# Nanobody contacts with a RelE/ParE family toxin

An isoleucine on one strand of the target offered a binder two things at once: a backbone to hydrogen-bond with and a nonpolar side chain to lean on. The target was a type II toxin-antitoxin system RelE/ParE family toxin from Bacteroidota.

Target sequence: MAKRKIVWTNSAKLELKEILIYWTNKTKSKTYSKKLSTSFSEAVNLLSQHPKIGRTTTTDENTRISIVRNYLIFYEATETQLIILSIWDARRDENDTDFDYT

Starting nanobody: QVQLQESGGGLVQPGGSLRLSCAASGFTFEDYFMYWVRQAPEKGLEWVSTINLDGSLIYYKDSVKGRFTVSRDNAKNTLYLQMNSLKPEDAAQYYCAKSPGDIGFIGDEGLSTLYRGQGTQVTVSS

Co-folded model of the target and the binder:
């Protein structure tokens, strides 16, 4: 399978960094934040090979969503790149997504 | 070795209810997204529901929303599907499935990456 180059937008990089710092501070340990970082890395690697795993949104047919733990990963795939657009906390940011869990 | 054992299928009339269970072993159940998927005769595998690690995020195929309820009991390593208001088009082999890693997804395109159990048959007829 062809593997796309993984590209993180500046906002996605900052969002991930803030998430990892939050958990390190909250738990007073790097244990969970390292586990979470590994989960994101594994997920993004899988998406680089299988970008259509995530469903497109109804508002933007180019944007796809996958989920890591409690976070939504918004991404786009071209022929050569997997572009990580943003990361949201799914429990607080699900107001206008294509997903309805009720 | 990962094991998923589905049960609770059977024959039901349209409008009836069934509750499916899936006993899981061979992995740390609480660390994985879990799925219900189904396959009708002569059709491909179809995504039904996704539930995250602690059940705080739950997603359903549009045609089953409001009728089906997925839940999990991490203390018992068990996944459930409560199916109400069953329709003939719900008749299928139902599979419990687990992700290969800490990724969750929705829809049909990622199903080939999932580990599935043997399945349990749901038949809906008058």
């Amino acid at each position: 399978m062809a593997k796309r180059k993984i590209v993180w937008t500046n906002s996605a990089k900052l969002e991930l960094k803030e998430i990892l710092i939050y958990w390190t501070n909250k738990t007073k340990s790097k244990t969970y934040s390292k586990k979470l970082s590994t989960s994101f890395s594994e997920a993004v690697n899988l998406l680089s090979q299988h970008p259509k795993i995530g469903r497109t949104t109804t508002t933007d047919e180019n944007t796809r969503i996958s989920i890591v733990r409690n976070y939504l990963i918004f991404y786009e795939a071209t022929e050569t790149q997997l572009i990580i657009l943003s990361i949201w906390d799914a429990r607080r940011d699900e107001n206008d997504t294509d997903f309805d869990y009720t | 070795q990962v094991q998923l054992q589905e049960s609770g299928g059977g024959l039901v009339q349209p409008g009836g209810s069934l509750r499916l269970s899936c006993a899981a072993s061979g992995f740390t159940f609480e660390d994985y997204f879990m799925y219900w998927v189904r396959q009708a005769p002569e059709k491909g595998l179809e995504w039904v529901s996704t539930i995250n690690l602690d059940g705080s995020l739950i997603y359903y195929k549009d045609s089953v929303k409001g009728r089906f309820t997925v839940s999990r009991d991490n203390a018992k390593n068990t996944l459930y599907l409560q199916m109400n208001s069953l329709k003939p088009e719900d008749a299928a082999q139902y599979y419990c499935a687990k992700s290969p890693g800490d990724i969750g997804f929705i829809g049909d395109e990622g199903l080939s990456t999932l580990y599935r159990g043997q399945g349990t048959q749901v038949t809906v007829s008058s």

All structures and binding effects described here were predicted by a model, and experiments might show something different. Residues are numbered sequentially along each chain, without an antibody scheme.

That isoleucine, target I67, paired its backbone with binder G104 and lay against binder F33 and Y59. The nanobody's CDR3 also reached the target's helical residues S39, A43, L47, K52 and I53, while CDR2 met target R69, N70, A90 and R91. Each candidate was made from the current lead, initially this starting design, and compared with it.

## The aromatic contacts and CDR2

Y59I, in CDR2, was predicted to be damaging. The tyrosine had rested on target I67 and F99, whereas isoleucine met target Y101 instead. Binder G104 gained a backbone hydrogen bond to target S66, but this apparently did not make up for losing the reach of the ring.

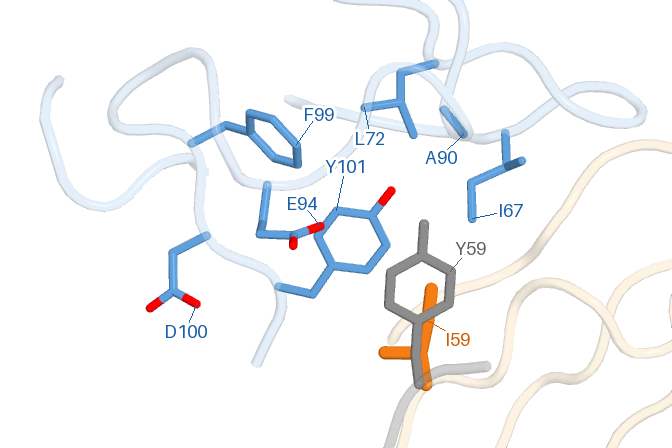
Y59I is shown near target I67, F99 and Y101, with the old side chain gray, the new one orange and target residues blue. Here and below, any dashes link polar atoms that lie close in one sampled model; the text goes by what most predictions agree on, which may be fewer bonds.

L57R+G110Y, spanning CDR2 and CDR3, came out far behind in the prediction. Binder L57 had covered target N70, A90 and R91, and G110 had only grazed target I53. The candidate could not be placed reliably on the target. Arginine beside target R91 might be repelled, but neither mutation could be blamed individually.

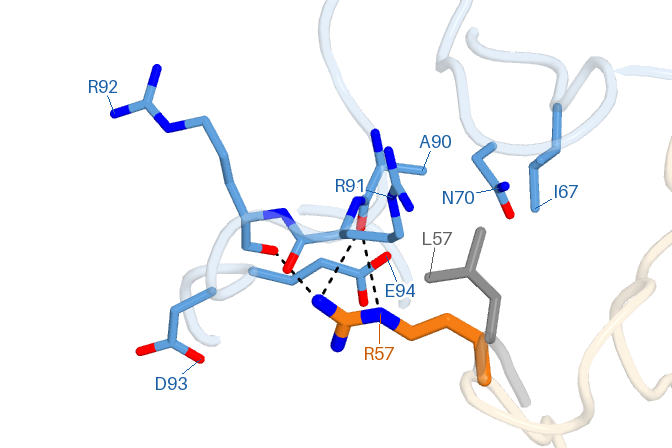
L57R is shown with target N70, A90 and R91.

F105V, in CDR3, lowered predicted affinity. Phenylalanine had lain against target I53, which valine scarcely reached, and neighbouring binder I103 lost its contact with target S66. A large nonpolar side chain seemed necessary to span the distance to I53.

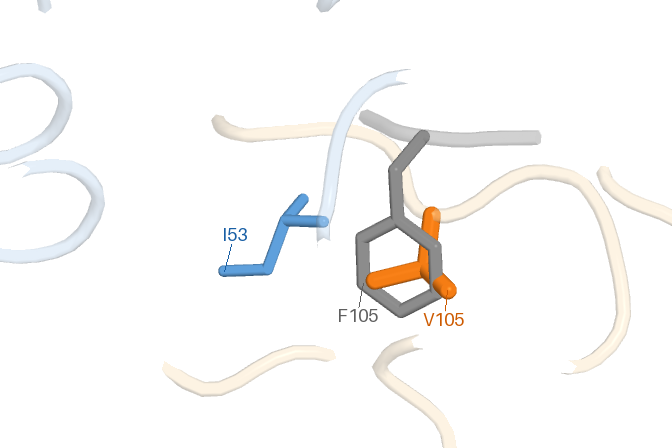
F105V is shown beside target I53.

F33R+L53N, in CDR1 and CDR2, gave a poorer predicted binder. Position 33 exchanged packing against target I67 and R69 for a hydrogen bond to the R69 backbone, while asparagine kept little of the leucine's contact with R69. New contacts appeared at binder W47 and F105, but S56, L57 and Y59 lost theirs with target N70, A90 and I67, respectively. Together, the polar replacements may have unsettled CDR2.

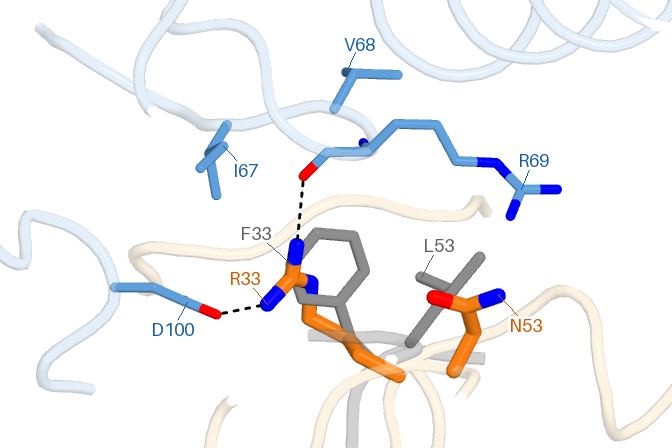
F33R+L53N is shown with target I67, V68 and R69.

## CDR3 on the helical face, and the flanking contacts

E109K, in CDR3, was predicted to be tolerated, with no real change, and was not kept. Glutamate had leaned on target K52; lysine only brushed target K52 and I53. Such indifference to charge reversal suggested that attraction to K52 contributed little.

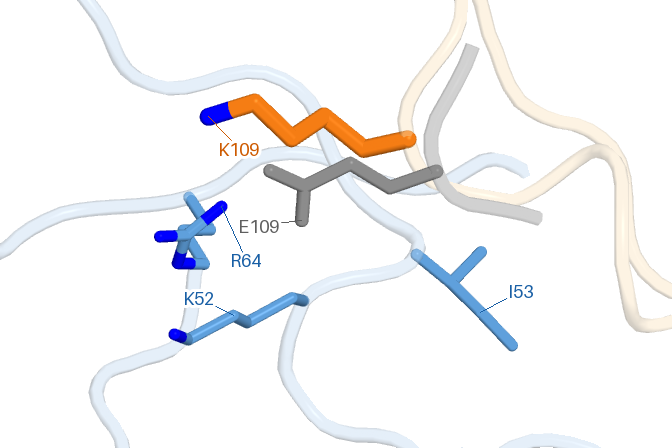
E109K is shown near target K52, I53 and R64.

I103V, also in CDR3, came out behind in the prediction. Isoleucine had touched target A43, L47 and S66, and the shorter valine retained only A43. Although contacts formed elsewhere with target R91 and S66, removing a carbon probably left this largely nonpolar pocket underfilled.

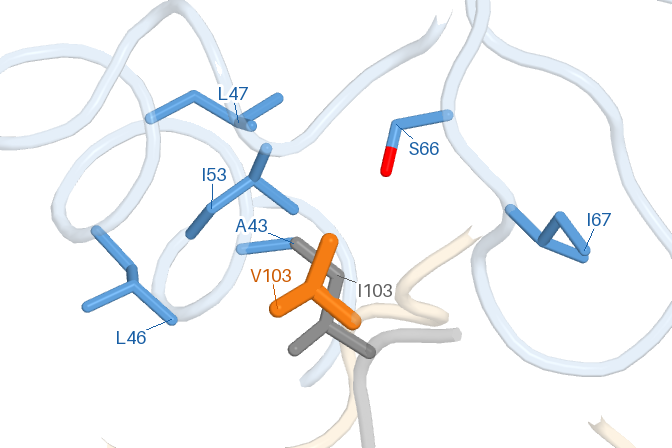
I103V is shown among target A43, L47 and S66.

T113N, further along CDR3, was predicted to be harmful. Threonine had sat against target I53, while asparagine found no lasting partner, and the hydrogen bond from binder S56 to target N70 also disappeared. The threonine methyl group plausibly suited an isoleucine surface better than an amide did.

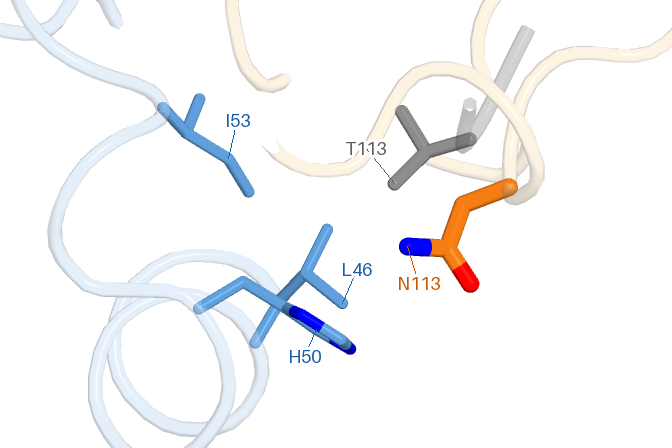
T113N is shown with target L46, H50 and I53.

With Y59R+G110A, predicted affinity was lower. Arginine formed a salt bridge to target D100 in place of the tyrosine's packing on target I67 and F99, and alanine settled against target I53. Binder D31 gained a salt bridge to target R69, while binder L57 came away from target N70 and A90. The new charge pairs apparently did not repay the lost packing, though the mutations were not separated.

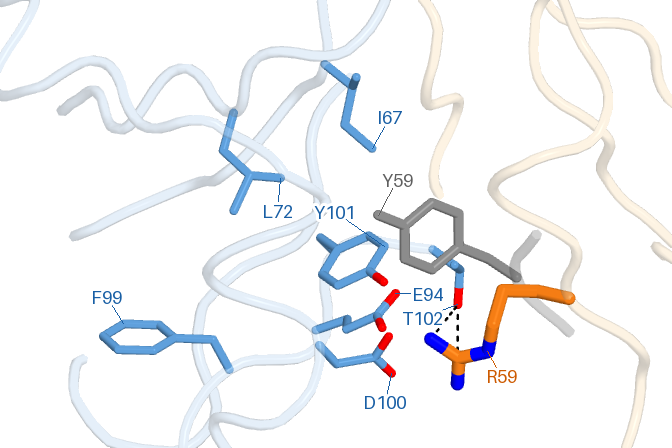
Y59R is shown near target I67, F99 and D100.

## The pocket around target A43

D102N+I103L, at adjacent CDR3 positions, was predicted to be advantageous and became the current lead. Leucine kept the isoleucine's contacts with target A43, L47 and S66 and extended to L46 and I53. Asparagine preserved the hydrogen bond to target S39 but gave up packing there and the salt bridge to target R69. Binder E109 also eased off target K52. Fuller occupation of the pocket was a plausible reason, but the gain belonged to the pair.

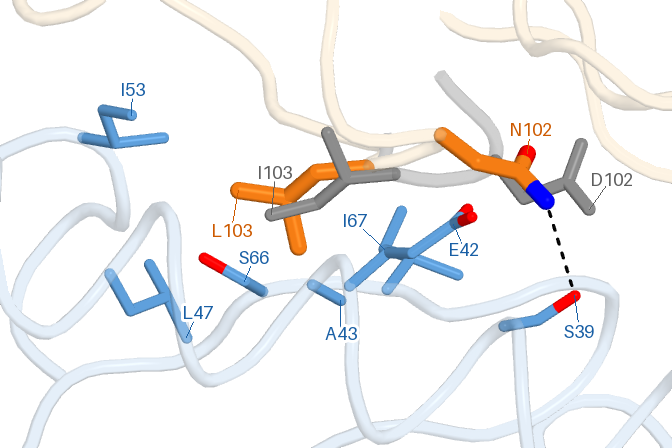
D102N+I103L is shown with target S39, E42, A43, L47 and I53.

I58T+N102D made a poorer predicted binder. Position 58, in CDR2, had no persistent target contact before or after. The restored aspartate recovered its salt bridge to target R69 but brought a negative charge close to target E42, and the binder lost contacts with target K35, V68 and the R69 backbone. Repulsion from E42 could explain a preference for asparagine, although an indirect effect of I58T remained possible.

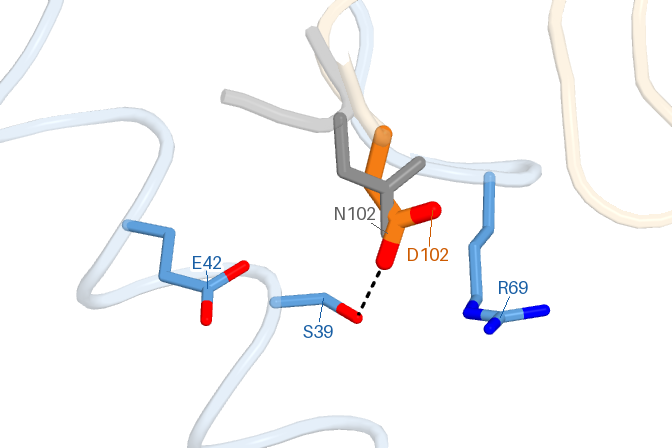
N102D is shown with target S39, E42 and R69.

L103Y was predicted to be damaging. Tyrosine still met target A43 and L46, but it contacted E42 and V68 in place of L47, I53 and S66. Several surrounding contacts shifted too. The long ring and its hydroxyl seemed unable to sit where the leucine had.

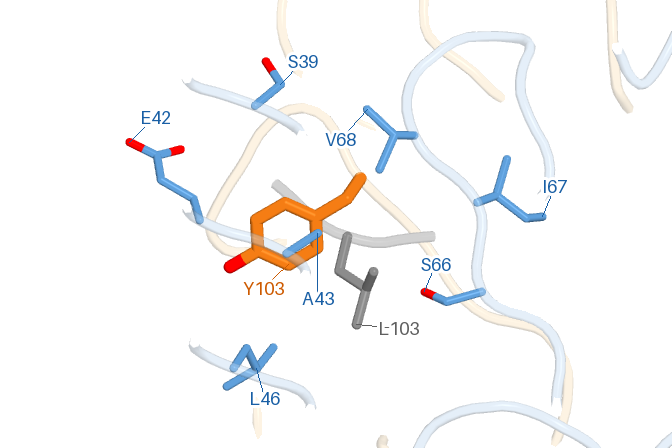
L103Y is shown among target E42, A43, L46 and V68.

## CDR3 between target I53 and the strand

G110Y, this time alone, came out behind the current lead in the prediction. Where glycine had hardly reached target I53, tyrosine lay on I53 and H50 and hydrogen-bonded to the latter. CDR3 also gained backbone hydrogen bonds, while binder D31, L103 and I106 lost contacts with target K35, S66 and Y101, respectively. This mixed exchange did not clearly explain the result.

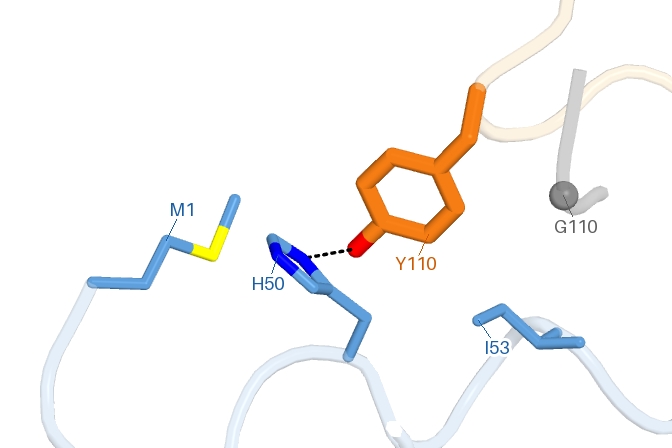
G110Y is shown beside target H50 and I53.

E109G raised predicted affinity and was carried forward in the current lead. Both glutamate and glycine only skimmed target K52 and I53, but binder I106 now rested on target I67. Since lysine had made no difference here in the starting design, the benefit may have come from glycine's backbone freedom more than from removing the negative charge.

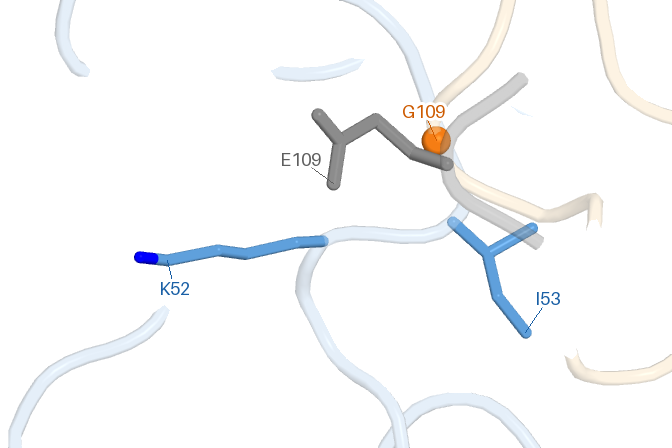
E109G is shown near target K52 and I53.

G104N was predicted to be helpful and joined the current lead. The backbone hydrogen bond to target I67 survived, and the new side chain added packing against that same residue, a likely source of the gain. Elsewhere, binder L57 picked up target R91, while the links from binder D31, S56 and L103 to target K35, N70 and S66, respectively, were lost.

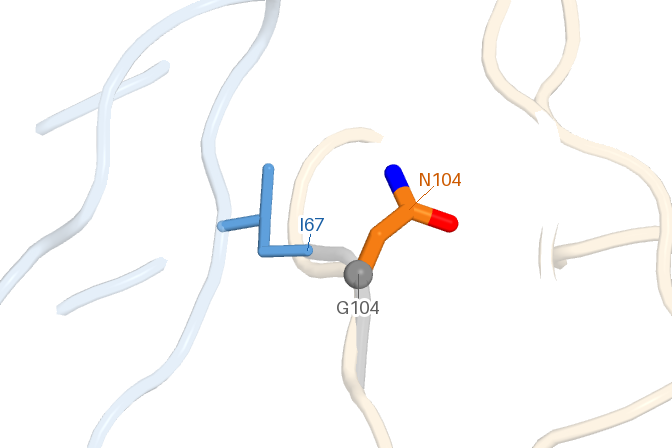
G104N is shown beside target I67.

L103V gave a poorer predicted binder. Valine stayed in touch with target A43, L46 and L47 but fell short of I53, which leucine had reached. As with I103V, the pocket appeared to need more length than valine could supply, even though the side chain remained nonpolar.

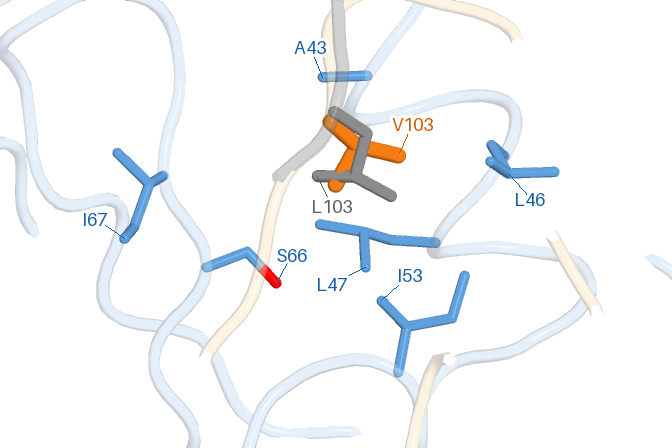
L103V is shown among target A43, L46, L47 and I53.

## The polar edge of CDR2 and the CDR3 pocket

D54Q, in CDR2, was predicted to be harmless but no improvement, so the current lead kept its aspartate. That residue had formed a salt bridge with target R91, whereas glutamine had no stable contact. The bridge seemed to be worth little, as often happens when water competes for charged groups.

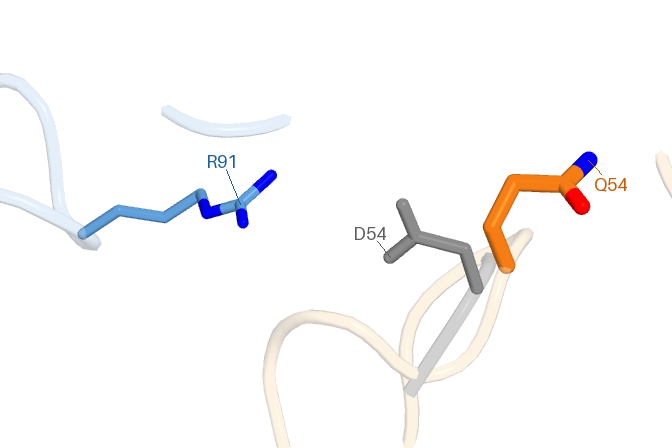
D54Q is shown beside target R91.

S56D+L103N lowered predicted affinity sharply. At binder position 56, a hydrogen bond to target R91 became a salt bridge. Asparagine at 103 remained against target A43, L46 and L47 and hydrogen-bonded to S66, but lost I53. Burying an amide among nonpolar side chains was a likely cost, because it must shed its bound water, though S56D may have contributed.

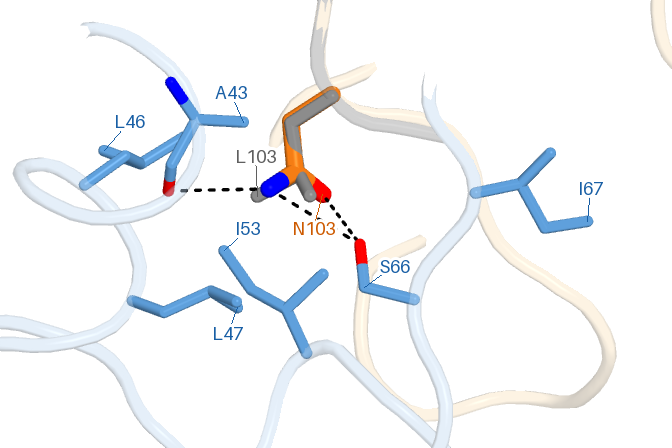
L103N is shown with target A43, L46, L47, I53 and S66.

L103T+F105Y was predicted to be very damaging. Both original CDR3 residues had touched target I53, with leucine also filling the adjacent pocket. No dependable bound arrangement emerged, so the new contacts were unknown. Shortening one side chain and adding a hydroxyl to each may have spoiled the match to this nonpolar patch.

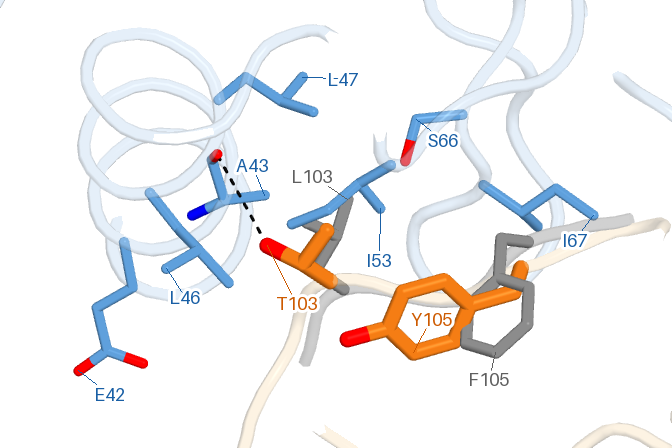
L103T+F105Y is shown with target A43, L46, L47 and I53.

N52Y, in CDR2, came out far behind in the prediction. Asparagine had hydrogen-bonded to target N70, and with tyrosine the modelled complex was too uncertain to interpret. A bulky ring may have both broken that bond and crowded the target loop.

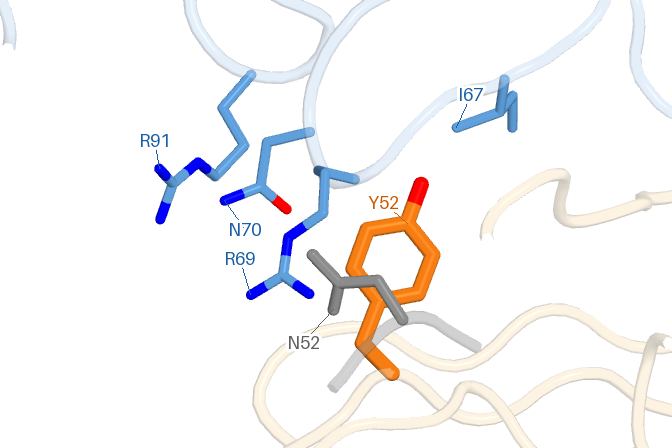
N52Y is shown near target R69, N70 and R91.

## The whole interface

The best design overall carried D102N+I103L+G104N+E109G, all in CDR3. It was a far better predicted binder than the starting nanobody, and its interface was modelled with confidence.

Final sequence: QVQLQESGGGLVQPGGSLRLSCAASGFTFEDYFMYWVRQAPEKGLEWVSTINLDGSLIYYKDSVKGRFTVSRDNAKNTLYLQMNSLKPEDAAQYYCAKSPGNLNFIGDGGLSTLYRGQGTQVTVSS

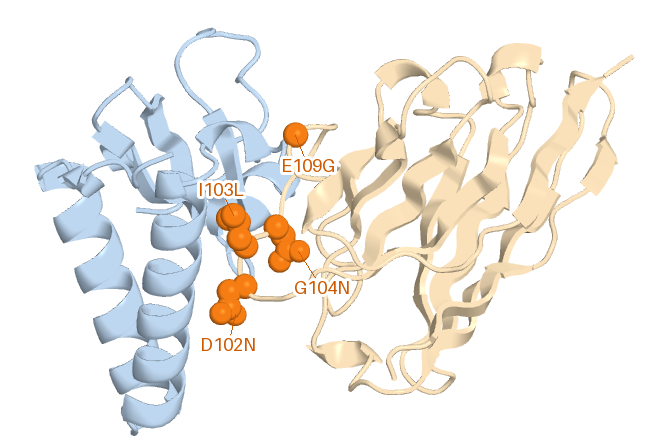
The final complex is shown with the target pale blue, the binder pale orange and the side chains that differ from the start as orange spheres.

On the helical face, the predictions favored leucine at binder position 103, against target A43, L46, L47 and I53. Valine and tyrosine did worse there, as did the pairs containing a polar replacement. Binder F105 and T113 were preferred to valine and asparagine, respectively, near target I53. Neutral N102 hydrogen-bonded to target S39 and E42 in the final model, although its benefit was never isolated.

Along the strand, the predictions favored covering target I67 with binder F33, Y59, N104 and I106 while preserving the backbone hydrogen bond from position 104. Glycine at binder position 109 appeared to help indirectly. In CDR2, they favored keeping small, polar N52 beside target N70, with nonpolar L57 retained against target N70, A90 and R91.

The predictions argued against tyrosine at binder positions 52 and 110, and against giving up aromatic packing for charged contacts. No candidate that added a salt bridge at a mutated position came out ahead, so well-fitted nonpolar contact looked more valuable on this target than extra charge pairing.